Editing an antibody against a phage O-spanin

The target was O-spanin from Caudoviricetes: MVLPPEEHKQPPLPVLPKPQPVRTETVKWQVVQVNGESLFAVTAQGYEALARNLAETIRWAKEASWQLDFYRETRQSAETQGDKK

The starting antibody Fv, with each chain numbered sequentially, was: VH: EVQLVESGGGLVQPGGSLRLSCAASGFTFSNYYMHWVRQAPGKGLEWVGAIFPFSGYTNYADSVKGRFTISADTSKNTAYLQMNSLRAEDTAVYYCARGGFLPLFAGFSYWGQGTLVTVSS VL: DIQMTQSPSSLSASVGDRVTITCRASQVISLLLAWYQQKPGKAPKLLIYAADFLQSGVPSRFSGSGSGTDFTLTISSLQPEDFATYYCQQHYGYPYTFGQGTKVEIK

Modelled complex:
Amino acid sequence: MVLPPEEHKQPPLPVLPKPQPVRTETVKWQVVQVNGESLFAVTAQGYEALARNLAETIRWAKEASWQLDFYRETRQSAETQGDKK
Amino acid sequence: EVQLVESGGGLVQPGGSLRLSCAASGFTFSNYYMHWVRQAPGKGLEWVGAIFPFSGYTNYADSVKGRFTISADTSKNTAYLQMNSLRAEDTAVYYCARGGFLPLFAGFSYWGQGTLVTVSS
Amino acid sequence: DIQMTQSPSSLSASVGDRVTITCRASQVISLLLAWYQQKPGKAPKLLIYAADFLQSGVPSRFSGSGSGTDFTLTISSLQPEDFATYYCQQHYGYPYTFGQGTKVEIK
């Protein structure tokens, strides 16, 4: 009686939680004329709020990138292990 | 070359006043937040306050609010720390530091050498 | 106010060791954290800004990581000139605040 070939199974990938959502602060803009040119202006507080908004966007991207790297590394390990049959 | 040079430190009695200066060079002074940071002998760093020289926008630590005033003279590329109603616990080395053009780059990349303020009878 | 707590308060290590210093914020500060090195009698020197950006002129053995509330400074191979006190600082909200410092001593 011939036994069937062995099976090669890979563990299921873990499901990581999504990075916390980006929440932005409202920034009020004004249009001002300087030397005949229209400029979009903010207060100092608005400038600081823009910086916090940008920091949050970068944070989300970094956390998402870390999770993507995790999944890519896990997938590559599984494929390498499968190739070594 | 960016340089920051503090001056005006010294010995002062409790209740007295002192004005520190931070002379800046090598950058467009009005475009960068300027900060004051102090360090009591043998202690850690404490942020004192900041100014955006172009607008005069300021913020202060609670421990100094109402007693200290930060100002800037863009024609002299100089920031000032006016210290009133001084207390013994204000004894420290006072540094000025330059923040970033954007608050995201607000790491203090340039510091002066510091000036010592001693508040003692 | 946002409290910054460093750990450990001090450590001793040998040249070549990997050193890790942690900093915890009392509330979320995104990535708005800087690391400084200070040697006795000198002004602080910026090492890392925005959690993990290496300041120009800082050796690559220094690195930062983290976001939100938990941050780490790593020295991958400690050198004799790294004897110093290290501070984290948040710049998410006023008043800006520093951690209490971590003194690194070379054995």

All structures and binding effects described here are computed predictions, and none was measured in a laboratory.

The first design made the heavy-chain edit Y57→F, and the modelled interaction got weaker. In CDR-H2, Y57 had rested against the target's A44, Q45 and E48 and formed a hydrogen bond to E48. Phenylalanine keeps the ring but lacks the hydroxyl, so losing that bond was a plausible cause, although the variant could not be placed reliably. The starting antibody remained the current lead.

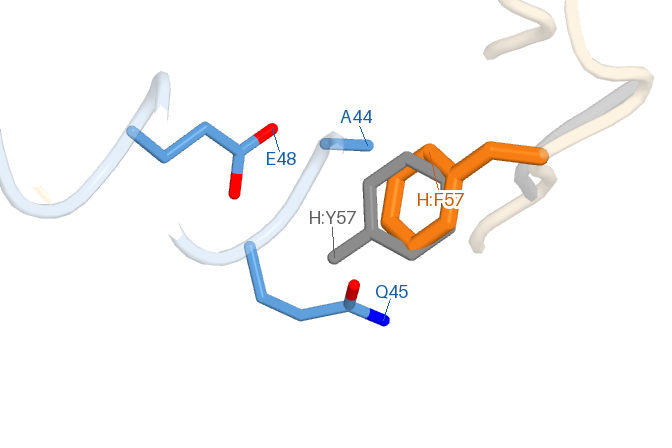
Heavy-chain Y57→F beside target A44, Q45 and E48, with the old side chain in gray, the new one in orange and target residues in blue. In every panel, a dashed line is a polar contact in that particular model; only those that persist from model to model count as bonds in the text.

Light-chain L31→Y was predicted to diminish binding sharply. This CDR-L1 leucine had lain against A55, I58, R59 and K62 on the target's helix. No trustworthy pose emerged for the tyrosine, whose large, rigid ring may have been a poor fit there.

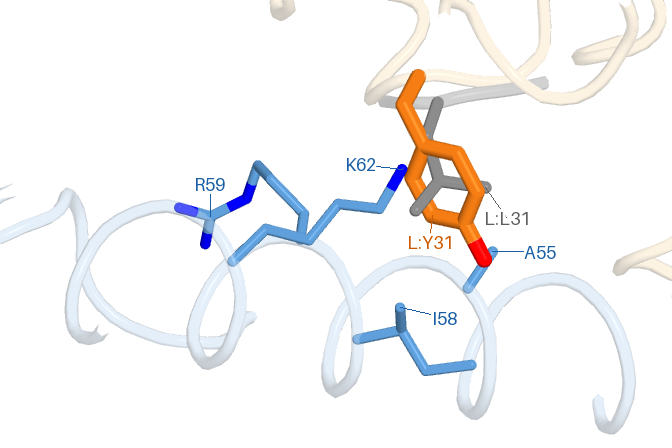
Light-chain L31→Y with target A55, I58, R59 and K62.

With heavy-chain Y33→L, predicted affinity fell. The CDR-H1 tyrosine had packed against target Y47 and E48, and it too hydrogen-bonded to E48. Leucine offers neither an aromatic face nor a hydrogen bond donor. Either loss could have mattered, but the variant's placement was too uncertain to tell.

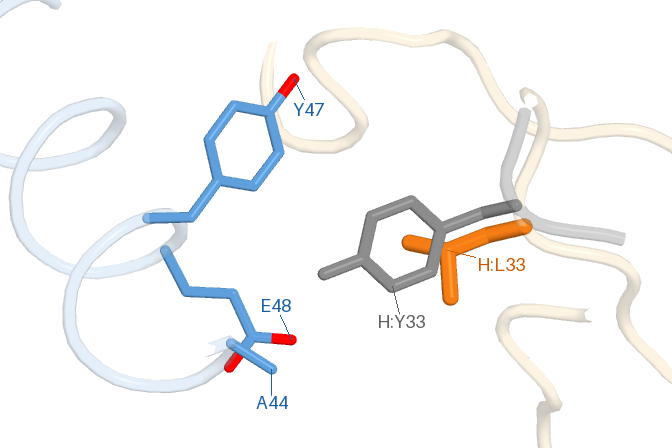
Heavy-chain Y33→L with target A44, Y47 and E48.

Next came heavy-chain L102→K in CDR-H3, which was expected to be a stronger binder. The leucine had leaned on target Y47 and made a backbone hydrogen bond to it, whereas the lysine only grazed that residue. Heavy-chain L104 also lost contact with target A51, and light-chain L31 with target A55. These losses did not explain the gain. The design with K102 became the current lead.

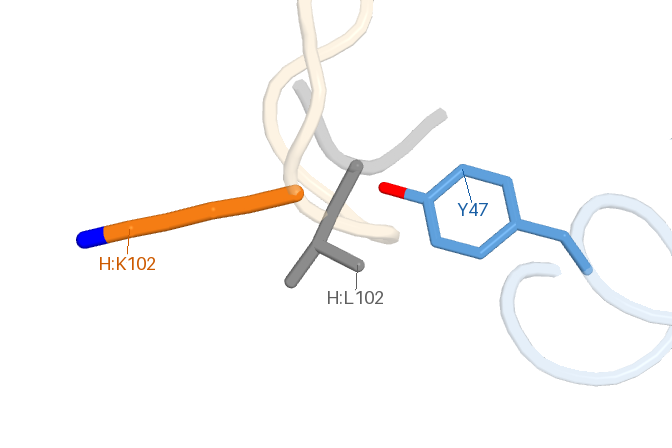
Heavy-chain L102→K near target Y47.

Pairing light-chain S30→T with light-chain L31→F made the modelled interaction much weaker. S30 had hydrogen-bonded to the target backbone at A55 and E56 and to the E56 side chain, while L31 touched target I58, R59 and K62. Threonine adds a methyl group beside the hydroxyl and phenylalanine adds a ring, so crowding was possible. With no dependable pose and both residues changed, neither could be singled out.

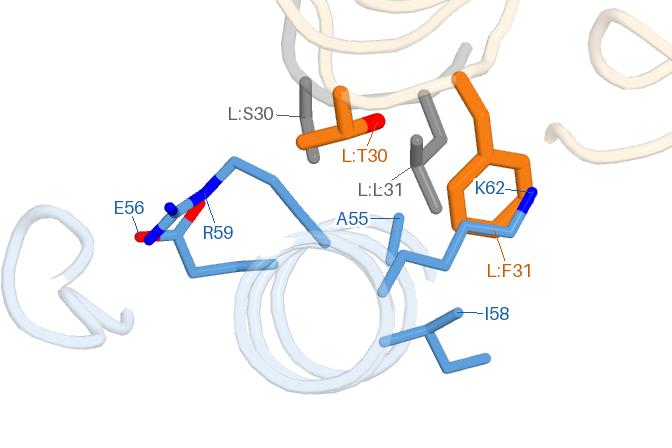
Light-chain S30→T and L31→F with target A55, E56, I58, R59 and K62.

The heavy-chain edit L104→H was predicted to diminish binding. In the current lead, this CDR-H3 leucine sat on a hydrophobic patch formed by target L54, A55 and I58. The variant's position was unresolved, but a polar imidazole would probably suit such a surface less well than leucine did.

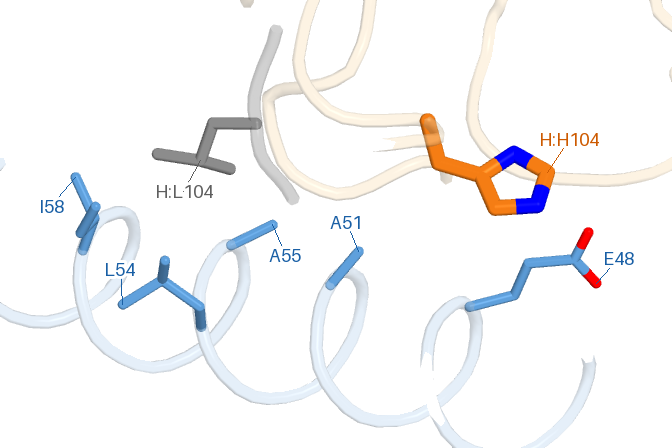
Heavy-chain L104→H, laid onto the earlier design's pose, with target E48, A51, L54, A55 and I58.

Heavy-chain Y57→H gave a design expected to be a weaker binder. Histidine merely brushed target Q45, giving up the tyrosine's packing on A44 and E48 and its hydrogen bond to E48. Histidine can donate a hydrogen bond, but it is shorter. Together with the phenylalanine result, this suggested that the site needed a donor with tyrosine's reach.

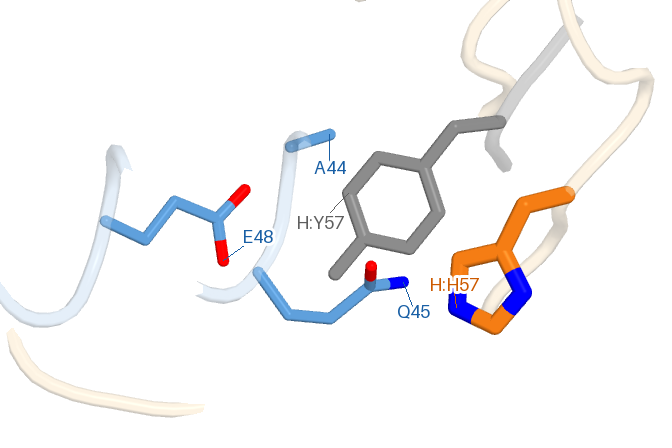
Heavy-chain Y57→H with target A44, Q45 and E48.

After heavy-chain F101→M, predicted affinity was essentially unchanged. Both residues made a backbone hydrogen bond from CDR-H3 to target Y47. A main-chain contact can survive a side-chain swap, which probably explained the tolerance. The current lead kept F101.

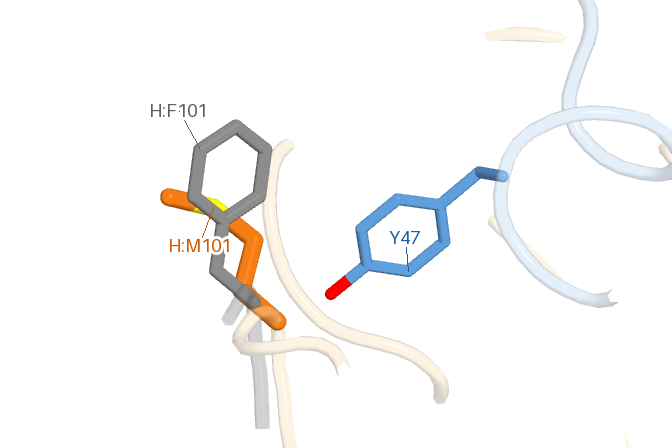
Heavy-chain F101→M near target Y47.

Light-chain L31→I and light-chain Y92→W, made together, were predicted to boost binding. Isoleucine kept the contacts with target I58 and R59 and traded K62 for A55. In CDR-L3, the tyrosine had packed against target R52, and the broader tryptophan covered E56 as well. A wide aromatic face can lie well against the long stems of charged side chains.

CDR-H3 contacts shifted too. Heavy-chain F105 picked up target L54 and I58, heavy-chain L104 exchanged target A55 for Y47, and heavy-chain P103 came away from target Y47 and A51. Neither edit was tested alone, so the credit belonged to the pair, and both entered the current lead.

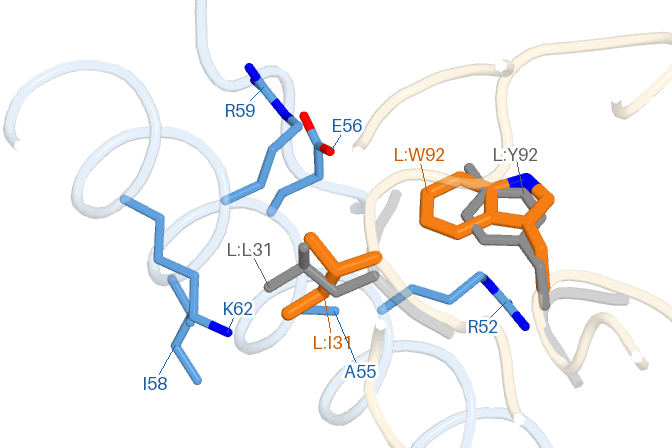
Light-chain L31→I and Y92→W with target R52, A55, E56, I58, R59 and K62.

The modelled interaction held steady with light-chain A50→G. This CDR-L2 alanine had only skimmed target K62, and glycine made no lasting contact. The methyl group apparently contributed little, and the edit was not carried forward.

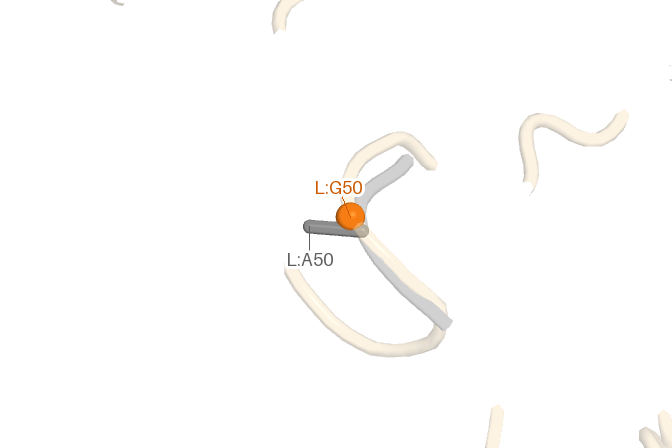
Light-chain A50→G, with no target residue close enough to be drawn.

Predicted affinity fell steeply with light-chain W92→E. The tryptophan had spanned target R52 and E56. Glutamate could in principle pair with the arginine, but it removed the aromatic surface and brought a negative charge toward E56. Those were likely costs, though no reliable pose was available to check them.

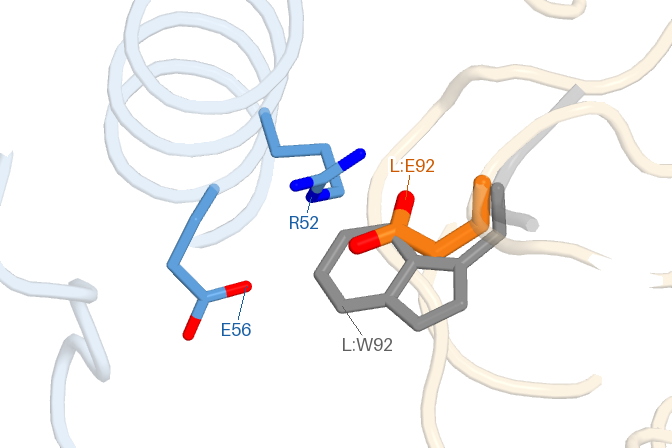
Light-chain W92→E with target R52 and E56.

The design carrying light-chain S30→G was expected to be a far weaker binder. The serine had hydrogen-bonded to the backbone of target A55 and to E56, against which it also packed. Glycine has no hydroxyl and makes a loop more flexible, and this variant could not be positioned with confidence. The result pointed to a role for the small polar side chain.

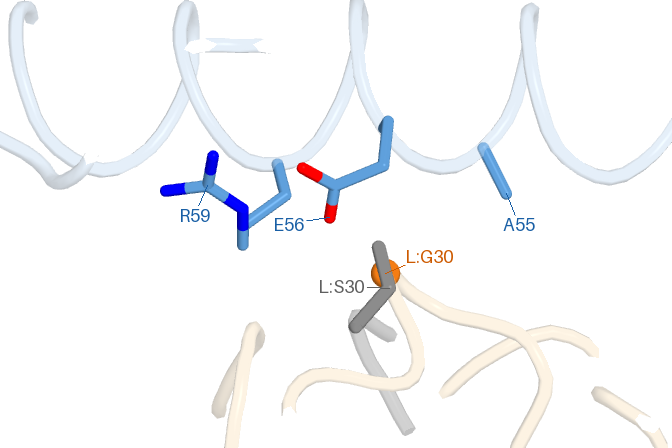
Light-chain S30→G with target A55, E56 and R59.

Light-chain L32→M left predicted affinity about where it was. The CDR-L1 leucine had touched target A55, and the longer methionine reached A51 and R52 too. Meanwhile, heavy-chain P103 replaced heavy-chain L104 against target Y47. Wider contact brought no clear benefit, so the current lead retained L32.

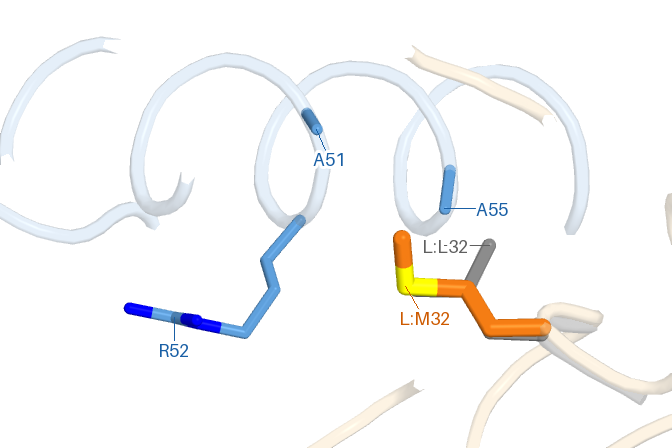
Light-chain L32→M with target A51, R52 and A55.

Combining heavy-chain Y33→D and heavy-chain Y57→N was predicted to diminish binding severely. Both tyrosines had packed against target E48 and hydrogen-bonded to it. The replacements were much shorter, and aspartate added a negative charge that could repel the glutamate. The pose was uncertain and the two effects could not be separated, but the result agreed with the earlier single edits at these positions.

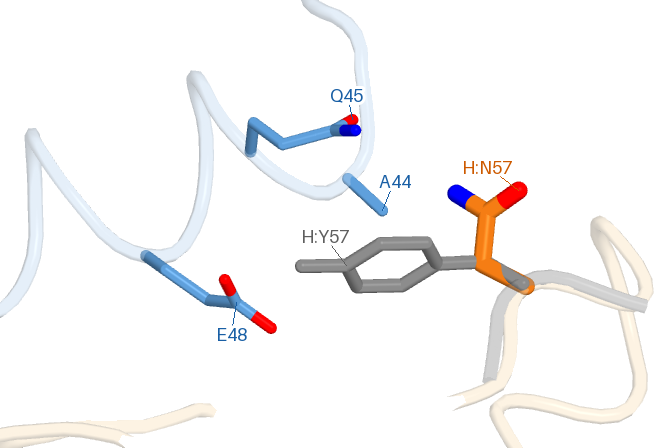
Heavy-chain Y57→N, laid onto the earlier design's pose, with target A44, Q45 and E48.

With light-chain I31→Y, the modelled interaction became far weaker. Tyrosine touched the same target residues as isoleucine had: A55, I58 and R59. Elsewhere, however, heavy-chain L104 lost target Y47 and heavy-chain F105 lost target I58. The ring may have disturbed how the antibody sat on the helix, consistent with the poor predictions for the other aromatic variants at light-chain position 31.

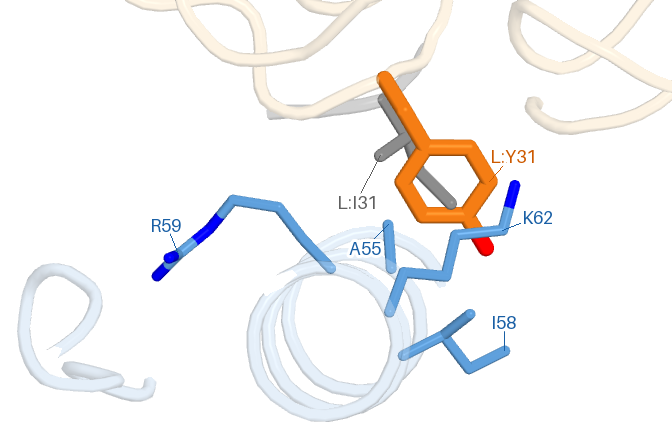
Light-chain I31→Y with target A55, I58, R59 and K62.

Heavy-chain Y33→H produced a large fall in predicted affinity. Histidine still packed against target Y47 but no longer touched or hydrogen-bonded to E48, and heavy-chain Y57 lost its hold on E48 as well. Heavy-chain P103 gained target Y47 and A51, and heavy-chain L104 traded target Y47 for A55, without making up the difference. Y33 therefore seemed to support the wider arrangement around the glutamate.

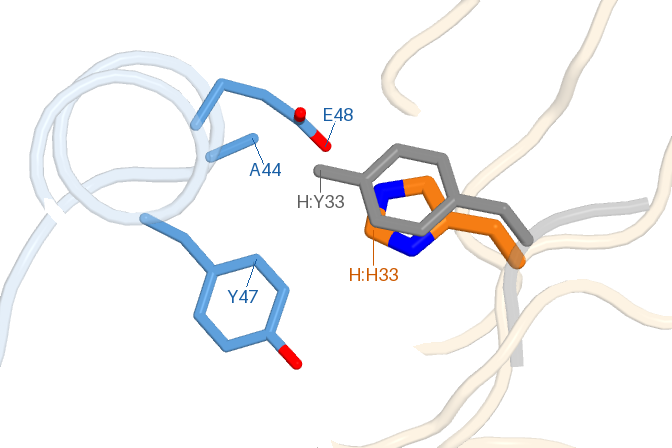
Heavy-chain Y33→H with target A44, Y47 and E48.

The light-chain edit V28→R made the modelled interaction stronger. The CDR-L1 valine had no persistent target contact, while the long arginine reached Q20 in a target loop. Heavy-chain P103 regained target Y47, heavy-chain L104 swapped target Y47 for A55, and heavy-chain F105 lost target L54. The new contact with Q20 may have helped, even though the arginine also lay near the like charge of target R59. This design became the current lead.

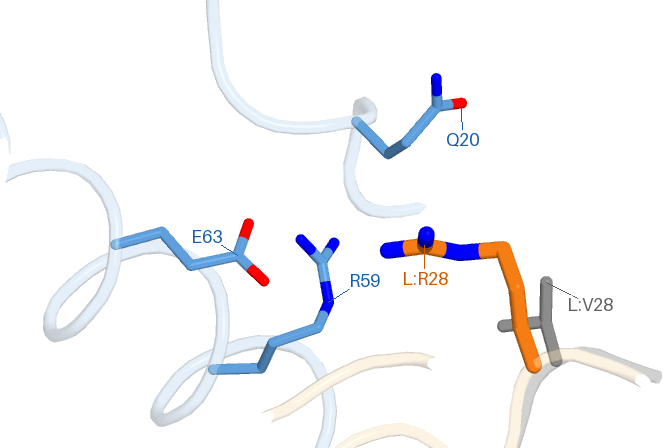
Light-chain V28→R with target Q20, R59 and E63.

That design was the best overall, carrying heavy-chain L102→K and light-chain V28→R, L31→I and Y92→W. It was expected to be a much stronger binder than the starting antibody, although confidence in its modelled interface was only moderate.

Its sequence was: VH: EVQLVESGGGLVQPGGSLRLSCAASGFTFSNYYMHWVRQAPGKGLEWVGAIFPFSGYTNYADSVKGRFTISADTSKNTAYLQMNSLRAEDTAVYYCARGGFKPLFAGFSYWGQGTLVTVSS VL: DIQMTQSPSSLSASVGDRVTITCRASQRISILLAWYQQKPGKAPKLLIYAADFLQSGVPSRFSGSGSGTDFTLTISSLQPEDFATYYCQQHWGYPYTFGQGTKVEIK

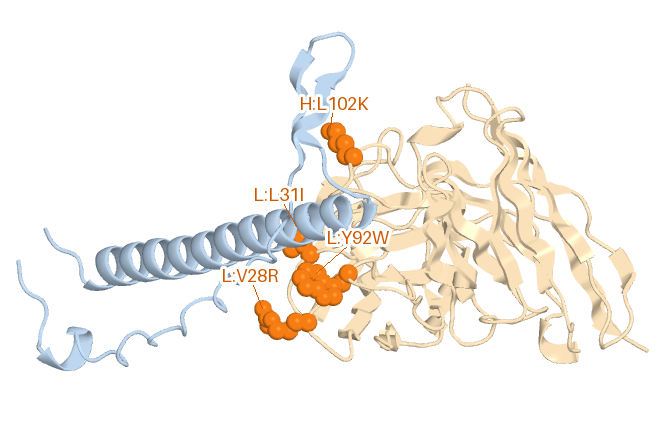
The whole final complex, with the target in pale blue, the antibody in pale orange and the side chains that differ from the start as orange spheres.

Against this target, the predictions favored a binder that held E48 with long, aromatic hydrogen bond donors. Heavy-chain Y33 and Y57 filled that role, and every replacement tried for them lowered predicted affinity. Light-chain Y94 also bonded to E48 but was never varied. Further along the helix, the models preferred hydrophobic leucine at heavy-chain 104 against target L54, A55 and I58, and a small serine at light-chain 30 to hydrogen-bond with target A55 and E56.

They also favored an aliphatic residue at light-chain 31 and a broad aromatic one at light-chain 92, over target R52 and E56, with isoleucine and tryptophan the best pairing tried. Arginine at light-chain 28 extended the interface to target Q20, and lysine at heavy-chain 102 helped for reasons the contacts left unclear. Light-chain D52 formed a salt bridge with target K62 and light-chain S67 hydrogen-bonded to target E63, though neither was tested. Heavy-chain 101 and light-chain 32 and 50 tolerated the modest swaps tried.

The predictions argued against shortening or removing the donors at heavy-chain 33 and 57, putting histidine on the hydrophobic patch, or stripping the hydroxyl from light-chain 30. They likewise disfavored an aromatic ring at light-chain 31 and an acidic side chain at light-chain 92.